# Supplementary Note: Nanobody Mutations Against a HipA N-Terminal Domain-Containing Protein

The target is a HipA N-terminal domain-containing protein from Burkholderiaceae, and the sequence shown may be one domain of it. HipA proteins are best known as the toxin kinases of bacterial toxin–antitoxin pairs. The binder is a nanobody, a single antibody domain of 125 residues.

Target sequence: MAERVLVASINGAPVGELHEASDAWSFRYDAAWLGDPHAFALSPALPLQPGALADGSTLRPVQWYFDNLLPEDGQRALLARDASIRNEADAFALLAHYGAESAGSLTLLPPGRGPATA

Starting nanobody sequence: QVQLVETGGGLVQAGGSLRLSCAASGRTLSNYNIAWFRQAPGTEREFVALINRRGHTAYADSVKGRFVISRDNDKNMAYLQMNSLKSEDTAIYYCGALREIPGDVEELERNVDYWGQGTQVTVSS

Predicted structure:
Amino acid sequence: MAERVLVASINGAPVGELHEASDAWSFRYDAAWLGDPHAFALSPALPLQPGALADGSTLRPVQWYFDNLLPEDGQRALLARDASIRNEADAFALLAHYGAESAGSLTLLPPGRGPATA
Amino acid sequence: QVQLVETGGGLVQAGGSLRLSCAASGRTLSNYNIAWFRQAPGTEREFVALINRRGHTAYADSVKGRFVISRDNDKNMAYLQMNSLKSEDTAIYYCGALREIPGDVEELERNVDYWGQGTQVTVSS
């Protein structure tokens, strides 16, 4: 299967879905999030809109935003090694492995993995 | 409002270098992504380079490896270092400030909120 998916949530509330296929990233805000009058964009680079925000071959605003959540340089290499991820440049794999522990209130989890399962 | 002024253009021999500057006033550039475009006579304006708010960069294929975009938010400036210049680089160069970057480069120009007046770069053989 060529597509990878992570659900983005803020404080447990779903915000949207991050998709990657063939090195093309896209992000779609959850419809409930878009309808919430208190909702906000994750970044000015990812404006609130009903359609997918899709990367192109040259401009990659989706990938750039999510990659920026990860450490750089030597710390990134250590995270990749600790996760047994062969390619430390594979930001999606790193986010999938570490997404429950991302900085701030934002989490990235595989589909069907809610914040609480008690 | 943001006002943008490009400087640093001029005449240069092929193989030479120029550094363009884009100075902003009115508001800080720290909240904007910055792109450079160029337009030769009789052609459409084309994308050259972009730097987002966090420092990620993108380049047109025709300039990759020769041009370097950068920004200095403390000085409210953006720069385009142009090396190994060729005659086909001759154009008016424009900086633009934008809040939203589309994924499709063909849509980028429409997303520019503020434009500079342009600076001429002429590369002689």

Residues are numbered sequentially along each chain, not by an antibody scheme. All structures and binding outcomes below come from computation; none has been measured.

The target site combines helix and loop. Its helical residues include Trp64, Asp67, Asn68 and Arg76, which offer an aromatic face beside both charges. The loops contribute Pro44, Ala45, Pro47, Leu59 and Pro61, largely nonpolar, along with Ser57, Thr58 and the acidic Glu72. The starting nanobody has no reliable predicted pose here, so its contacts cannot be described. Each trial changes the parent sequence, meaning the best design so far.

## 1. Trial 1: L50V/I101W/G103H

The mutations L50V in CDR2 and I101W and G103H in CDR3 give a design that is less likely to bind, by the model. The parent sequence stays unchanged. Leu50 becomes a shorter aliphatic residue, while CDR3 gains two bulky rings. Neither version has a trustworthy pose, so contacts cannot explain the result; crowding in CDR3 is one possible reason.

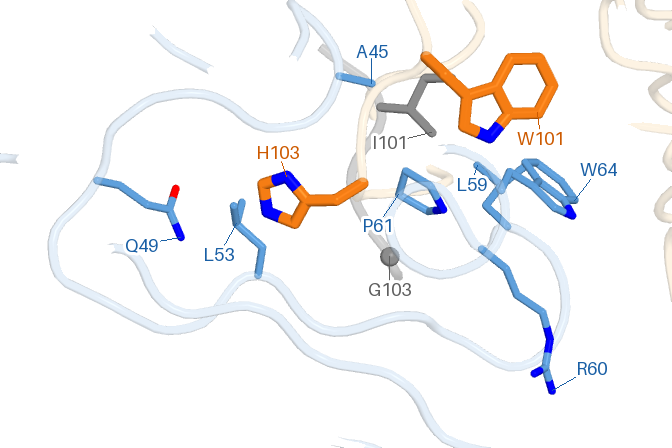
Close-up of I101W and G103H, with old side chains gray, new ones orange and target residues blue, including Leu59, Pro61 and Trp64. Only one of the repeated predictions is pictured each time, with dashes for its possible hydrogen bonds; the text counts only contacts that most of the models share.

## 2. Trial 2: T57H/Y59R/V105E

T57H and Y59R in CDR2, combined with V105E in CDR3, are predicted to impair binding, and the parent sequence is kept. The set adds a positive charge at position 59 and replaces nonpolar Val105 with an acid. Burying new charge is costly, which may contribute, but the pose is too uncertain to show where these residues sit.

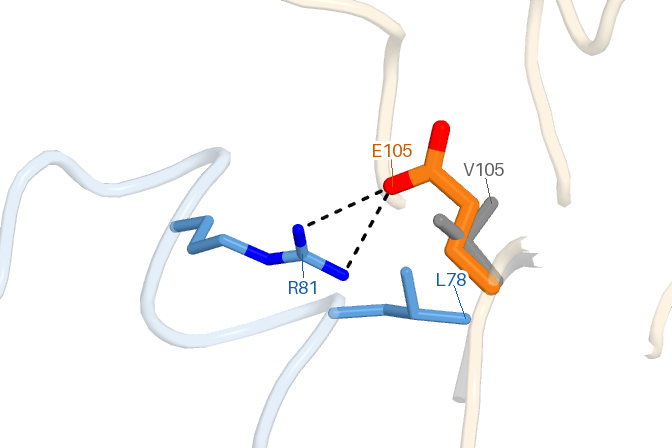
Close-up of V105E, the old binder laid onto the new pose, with target residues Leu78 and Arg81.

## 3. Trial 3: R54L/P102G/G103S

Predicted binding is weaker with R54L in CDR2 and P102G and G103S in CDR3. The parent sequence therefore carries on. The mutations remove a positive charge from CDR2 and swap the rigid Pro102 for flexible glycine. Either loss could matter, but the three changes come together and no dependable contacts separate them.

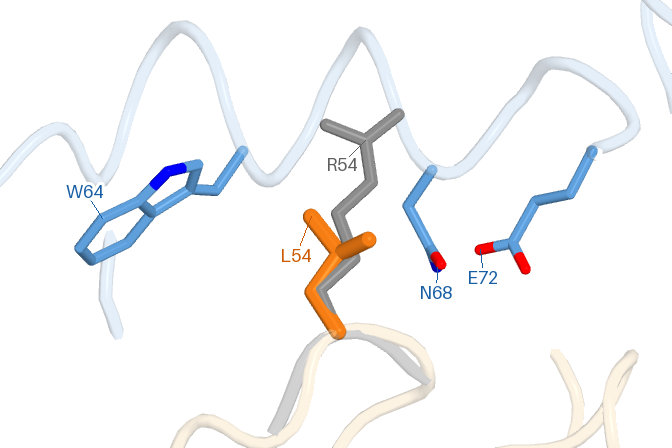
Close-up of R54L, the old binder laid onto the new pose, with target residues Trp64, Asn68 and Glu72.

## 4. Trial 4: R99A/V105P

With R99A and V105P, both in CDR3, the design is predicted to bind worse, leaving the parent sequence in place. Arg99 loses its long charged side chain, and Val105 gives way to proline, which restricts the backbone. A changed loop shape is a plausible cause, though the model offers no firm contacts to support it.

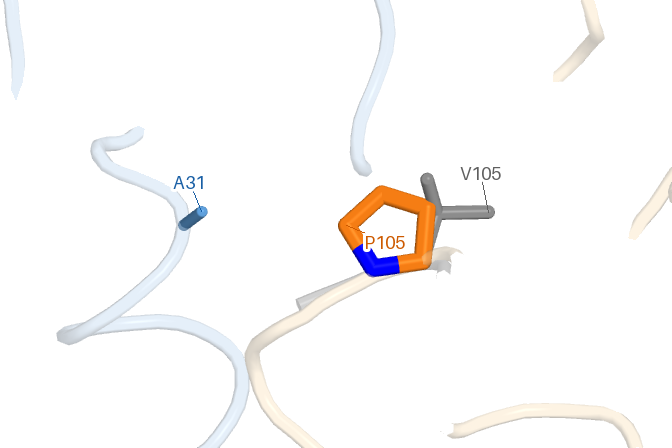
Close-up of V105P, the old binder laid onto the new pose, with target residue Ala31.

## 5. Trial 5: L50I/R54K

The CDR2 mutations L50I and R54K leave predicted binding about the same, so the parent sequence is retained. Both are conservative: one aliphatic residue replaces another, and one positive charge replaces another. That similarity probably accounts for the flat outcome, although neither residue can yet be placed confidently against the target.

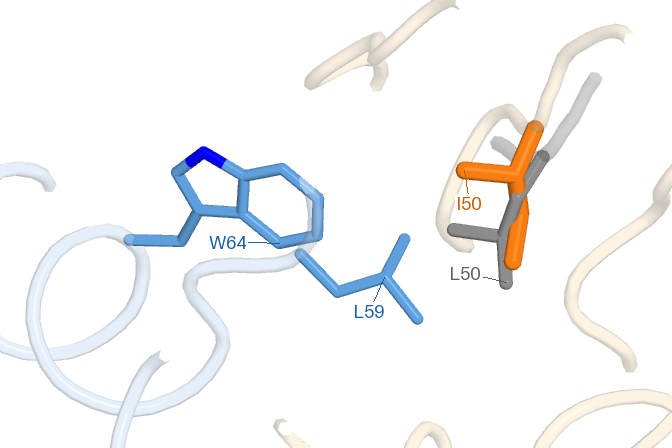
Close-up of L50I, with target residues Leu59 and Trp64.

## 6. Trial 6: H56W/E100W/V105W

Placing tryptophan at position 56 in CDR2 and at positions 100 and 105 in CDR3 makes the design less likely to bind, by the model. The parent sequence remains. Three large aromatic side chains replace a histidine, an acid and a small aliphatic residue. Their combined bulk may be hard to accommodate, but no reliable pose shows a clash.

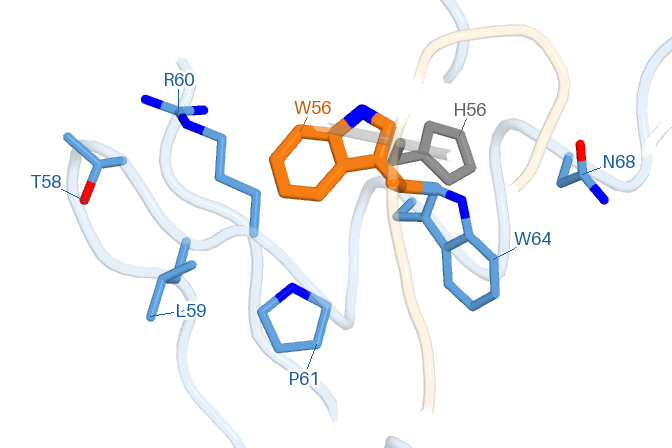
Close-up of H56W, with target residues Thr58, Leu59, Trp64 and Asn68 among those drawn.

## 7. Trial 7: N52L/R53M/A58V

N52L, R53M and A58V, all in CDR2, are predicted to impair binding, and the parent sequence stands. Asn52 and Arg53 lose their polar groups, while Ala58 becomes bulkier. The loop turns greasier overall, perhaps at the expense of useful polarity. Contacts are again too uncertain to test that idea.

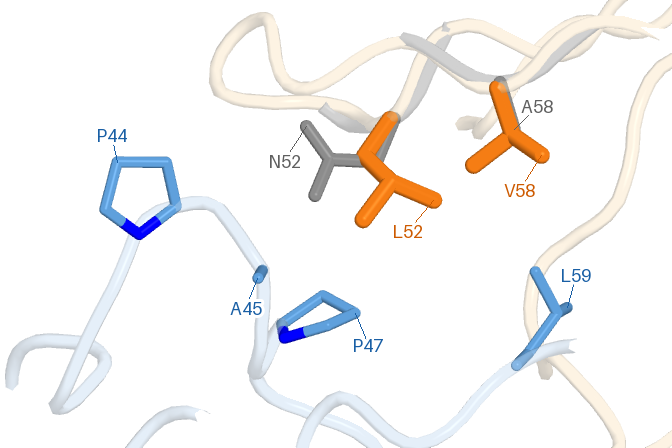
Close-up of N52L and A58V, the old binder laid onto the new pose, with target residues Pro44, Ala45, Pro47 and Leu59.

## 8. Trial 8: A58G/E100D/I101L

Together, A58G in CDR2 and E100D and I101L in CDR3 are predicted to improve binding, and this design becomes the parent sequence. It also has a confident pose. Leu101 rests against the target's Trp64, Gly58 makes only slight contact with Thr58, and Asp100 has no steady partner. A nonpolar side chain suits the tryptophan's broad surface, but the gain belongs to the set, not to Leu101 alone.

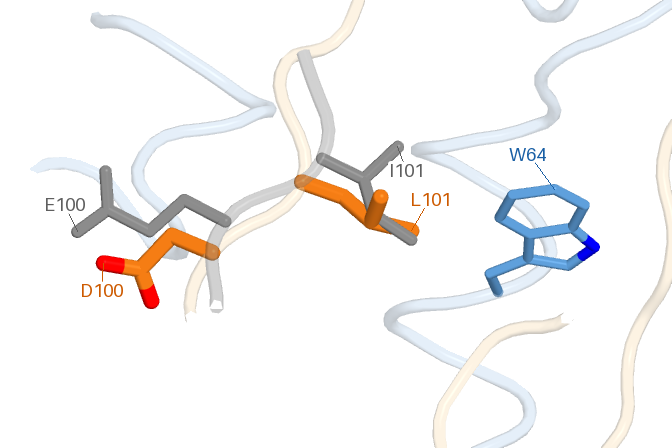
Close-up of E100D and I101L, the old binder laid onto the new pose, with target residue Trp64.

## 9. Trial 9: R54Q/G103D/V105N

Predicted binding is far weaker with R54Q in CDR2 and G103D and V105N in CDR3, so the parent sequence is unchanged. In the parent, Arg54 forms a salt bridge with Glu72 and hydrogen bonds with Asn68 and the backbone of Leu70, despite having Arg76 nearby. Val105 sits against Thr58 and Leu59, and Gly103 has only light contacts. The variant loses its confident pose. Neutral glutamine cannot replace the salt bridge, a likely part of the cost.

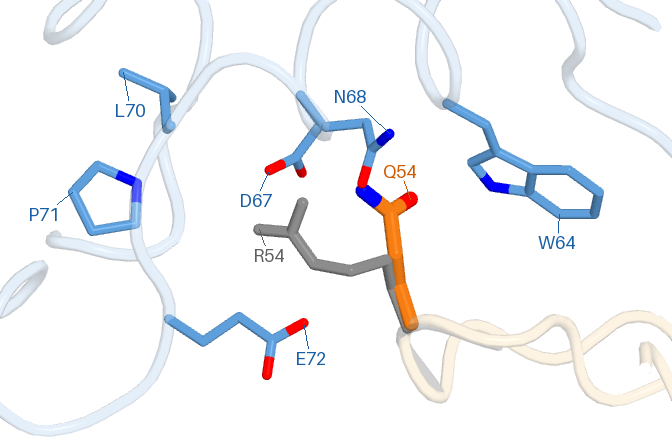
Close-up of R54Q, the variant laid onto the earlier design's pose, with target residues Asn68, Leu70 and Glu72 among those drawn.

## 10. Trial 10: N52T/L108I

N52T in CDR2 and L108I in CDR3 make the design more likely to bind, by the model, and it becomes the new parent sequence. Asn52 only grazes Trp64, whereas Thr52 lies firmly against it. Position 108 keeps its contact with Leu59. Elsewhere, the Lys64 side chain gains a hydrogen bond to the backbone of Ser57, while Leu50 loses its contact with Leu59. Threonine's methyl group may suit the tryptophan better than asparagine's amide does.

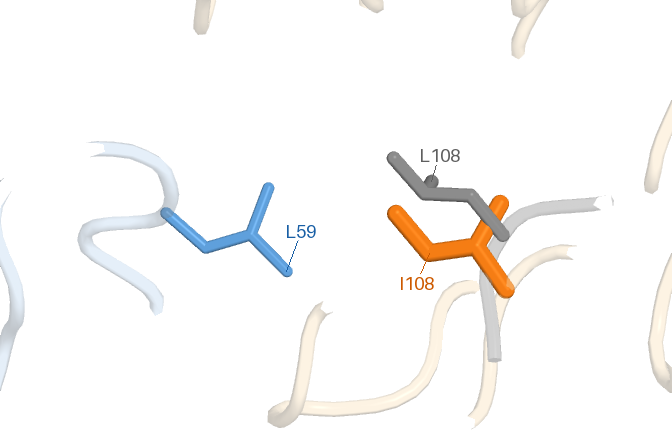
Close-up of L108I, with target residue Leu59.

## 11. Trial 11: G58R/G103M

Replacing two glycines, with G58R in CDR2 and G103M in CDR3, is predicted to make binding far worse. The parent sequence is kept. Gly58 lies lightly near Thr58 and Trp64, and Gly103 near Ala45, Leu59 and Pro61. With both mutations, the confident pose disappears. Long side chains may not fit where glycine sits so close to the target, though the trial cannot say which one does the harm.

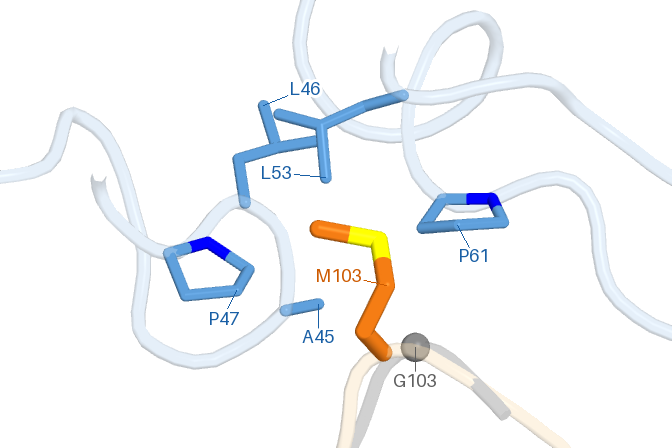
Close-up of G103M, the variant laid onto the earlier design's pose, with target residues Ala45, Pro47, Leu53 and Pro61 among those drawn.

## 12. Trial 12: Y59F/P102R

Y59F in CDR2 with P102R in CDR3 leaves the design much less likely to bind, by the model, and the parent sequence continues. Tyr59 hydrogen-bonds to Thr58 through its backbone, which phenylalanine also has, so that contact does not explain the loss. Pro102 lightly meets Ala45 and Leu59. A charged arginine is a poor match for these nonpolar neighbors, a possible reason the pose is lost.

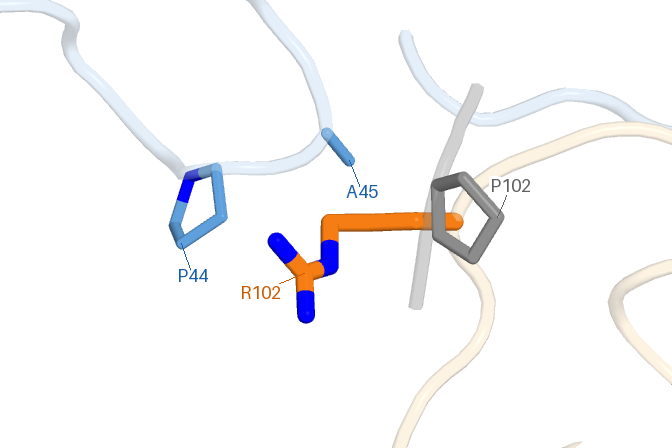
Close-up of P102R, with target residues Pro44 and Ala45.

## 13. Trial 13: P102Y/G103N

The adjacent CDR3 mutations P102Y and G103N are predicted to improve binding greatly, giving a new parent sequence. Light contacts become fuller ones: Tyr102 lies against Pro44, and Asn103 against Pro47 and Pro61. Asp61 also gains a hydrogen bond to Ser57, while Val105 loses its contact with Thr58. Tyrosine's aromatic ring generally pairs well with proline, which may help, but the two mutations are not tested apart.

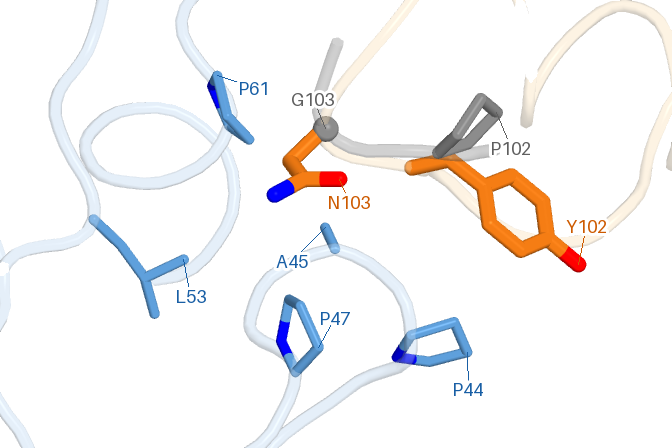
Close-up of P102Y and G103N, with target residues Pro44, Ala45, Pro47, Leu53 and Pro61.

## 14. Trial 14: H56D/L101V/I108F

Predicted binding is far weaker with H56D in CDR2 and L101V and I108F in CDR3, and the parent sequence holds. His56 contacts Trp64 and Asp67, and Ile108 contacts Leu59. Leu101 pairs with Ala45 backbone to backbone, an interaction valine could in principle keep. The variant has no dependable pose. Aspartate at position 56 would put a second negative charge near Asp67, a likely but unisolated penalty.

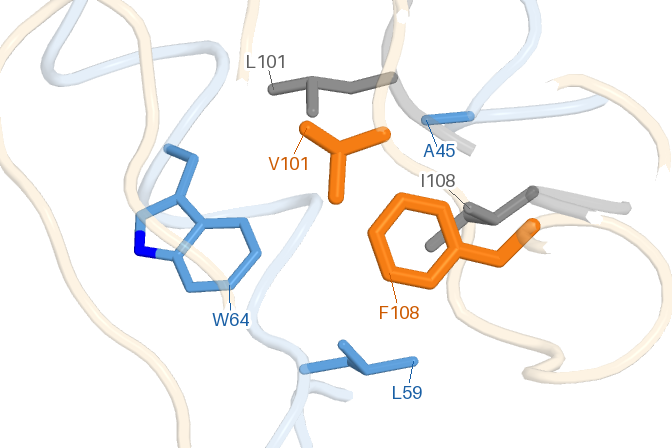
Close-up of L101V and I108F, with target residues Ala45, Leu59 and Trp64.

## 15. Trial 15: L101G/Y102H

L101G and Y102H, neighbors in CDR3, are predicted to impair binding severely, so the parent sequence does not change. The parent's backbone pairing between Leu101 and Ala45 and the contact of Tyr102 with Pro44 can no longer be placed with confidence. Glycine makes the loop more flexible, which may loosen its hold, but the separate effect of histidine remains unknown.

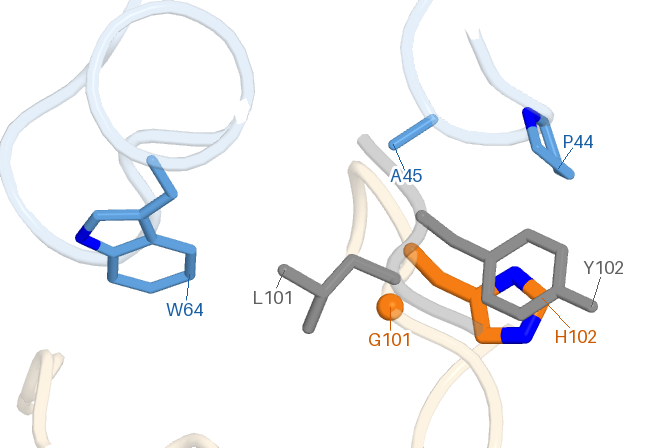
Close-up of L101G and Y102H, with target residues Pro44, Ala45 and Trp64.

## 16. Trial 16: R54E/D100T/N103L

R54E in CDR2, with D100T and N103L in CDR3, yields a design predicted to bind far worse, and the parent sequence is retained. Here the pose offers several contacts: Glu54 still hydrogen-bonds to Asn68, Thr100 still meets Pro44, and Leu103 adds Ala45 to its contacts with Pro47 and Pro61. His56 and Leu101 also gain contacts. The salt bridge from position 54 to Glu72, however, is gone. Two acids now face one another there, which may outweigh the gains.

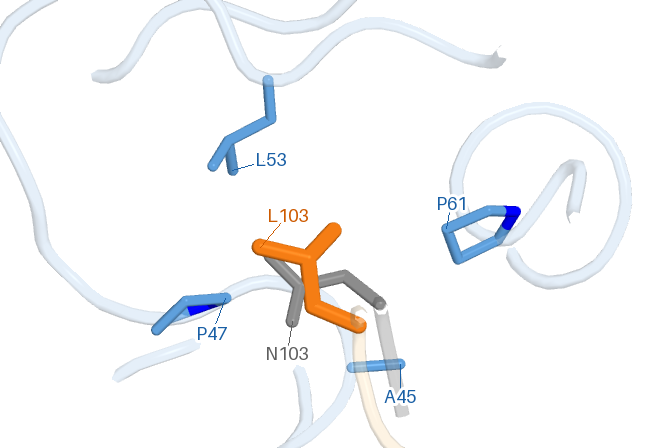
Close-up of N103L, with target residues Ala45, Pro47, Leu53 and Pro61.

## Final design

The best design overall is the one from trial 13, which is predicted to bind far better than the starting nanobody. It carries N52T/A58G/E100D/I101L/P102Y/G103N/L108I.

Final nanobody sequence: QVQLVETGGGLVQAGGSLRLSCAASGRTLSNYNIAWFRQAPGTEREFVALITRRGHTGYADSVKGRFVISRDNDKNMAYLQMNSLKSEDTAIYYCGALRDLYNDVEEIERNVDYWGQGTQVTVSS

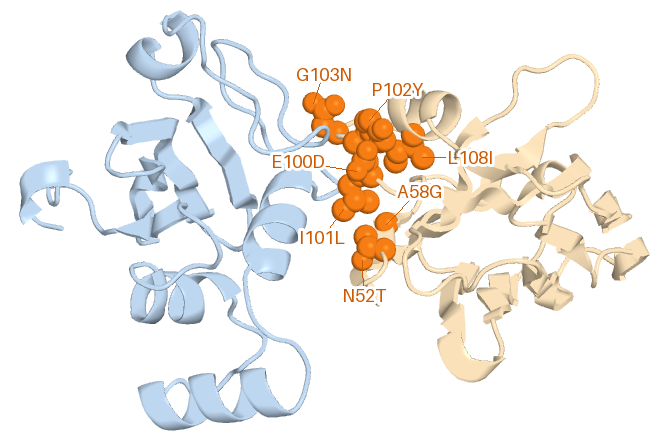
The whole final complex, with the target pale blue, the binder pale orange and the side chains that differ from the start shown as orange spheres.

## What this target wants from a binder

The predictions favor a CDR2 that pairs charge with close packing. Position 54 calls for a positive side chain to meet Glu72 and Asn68: leucine, glutamine and glutamate all appear in weaker designs, while lysine appears in a neutral one. Thr52 and His56 suit the surface around Trp64, and aspartate or tryptophan at position 56 is best avoided. Position 58 favors glycine over valine or arginine.

In CDR3, Tyr102 and Asn103 cover the proline-rich loops. Glycine, arginine and histidine fare poorly at position 102, as do histidine, serine, aspartate, methionine and leucine at position 103. Val105 and Ile108 meet Leu59, favoring modest aliphatic side chains; no replacement for Val105 helps. Leu101 is also worth keeping, although its main final contact runs through the backbone, so the need for that side chain is less clear. Around these loops, Tyr59, Asp61 and Lys64 add hydrogen bonds to Thr58 and Ser57.

Every trial combines mutations, so these preferences describe residues that accompany better or worse predictions, not proven individual effects. The safest reading is to preserve the positive charge at position 54, keep position 58 small, and avoid putting charge or excess bulk against the nonpolar loops.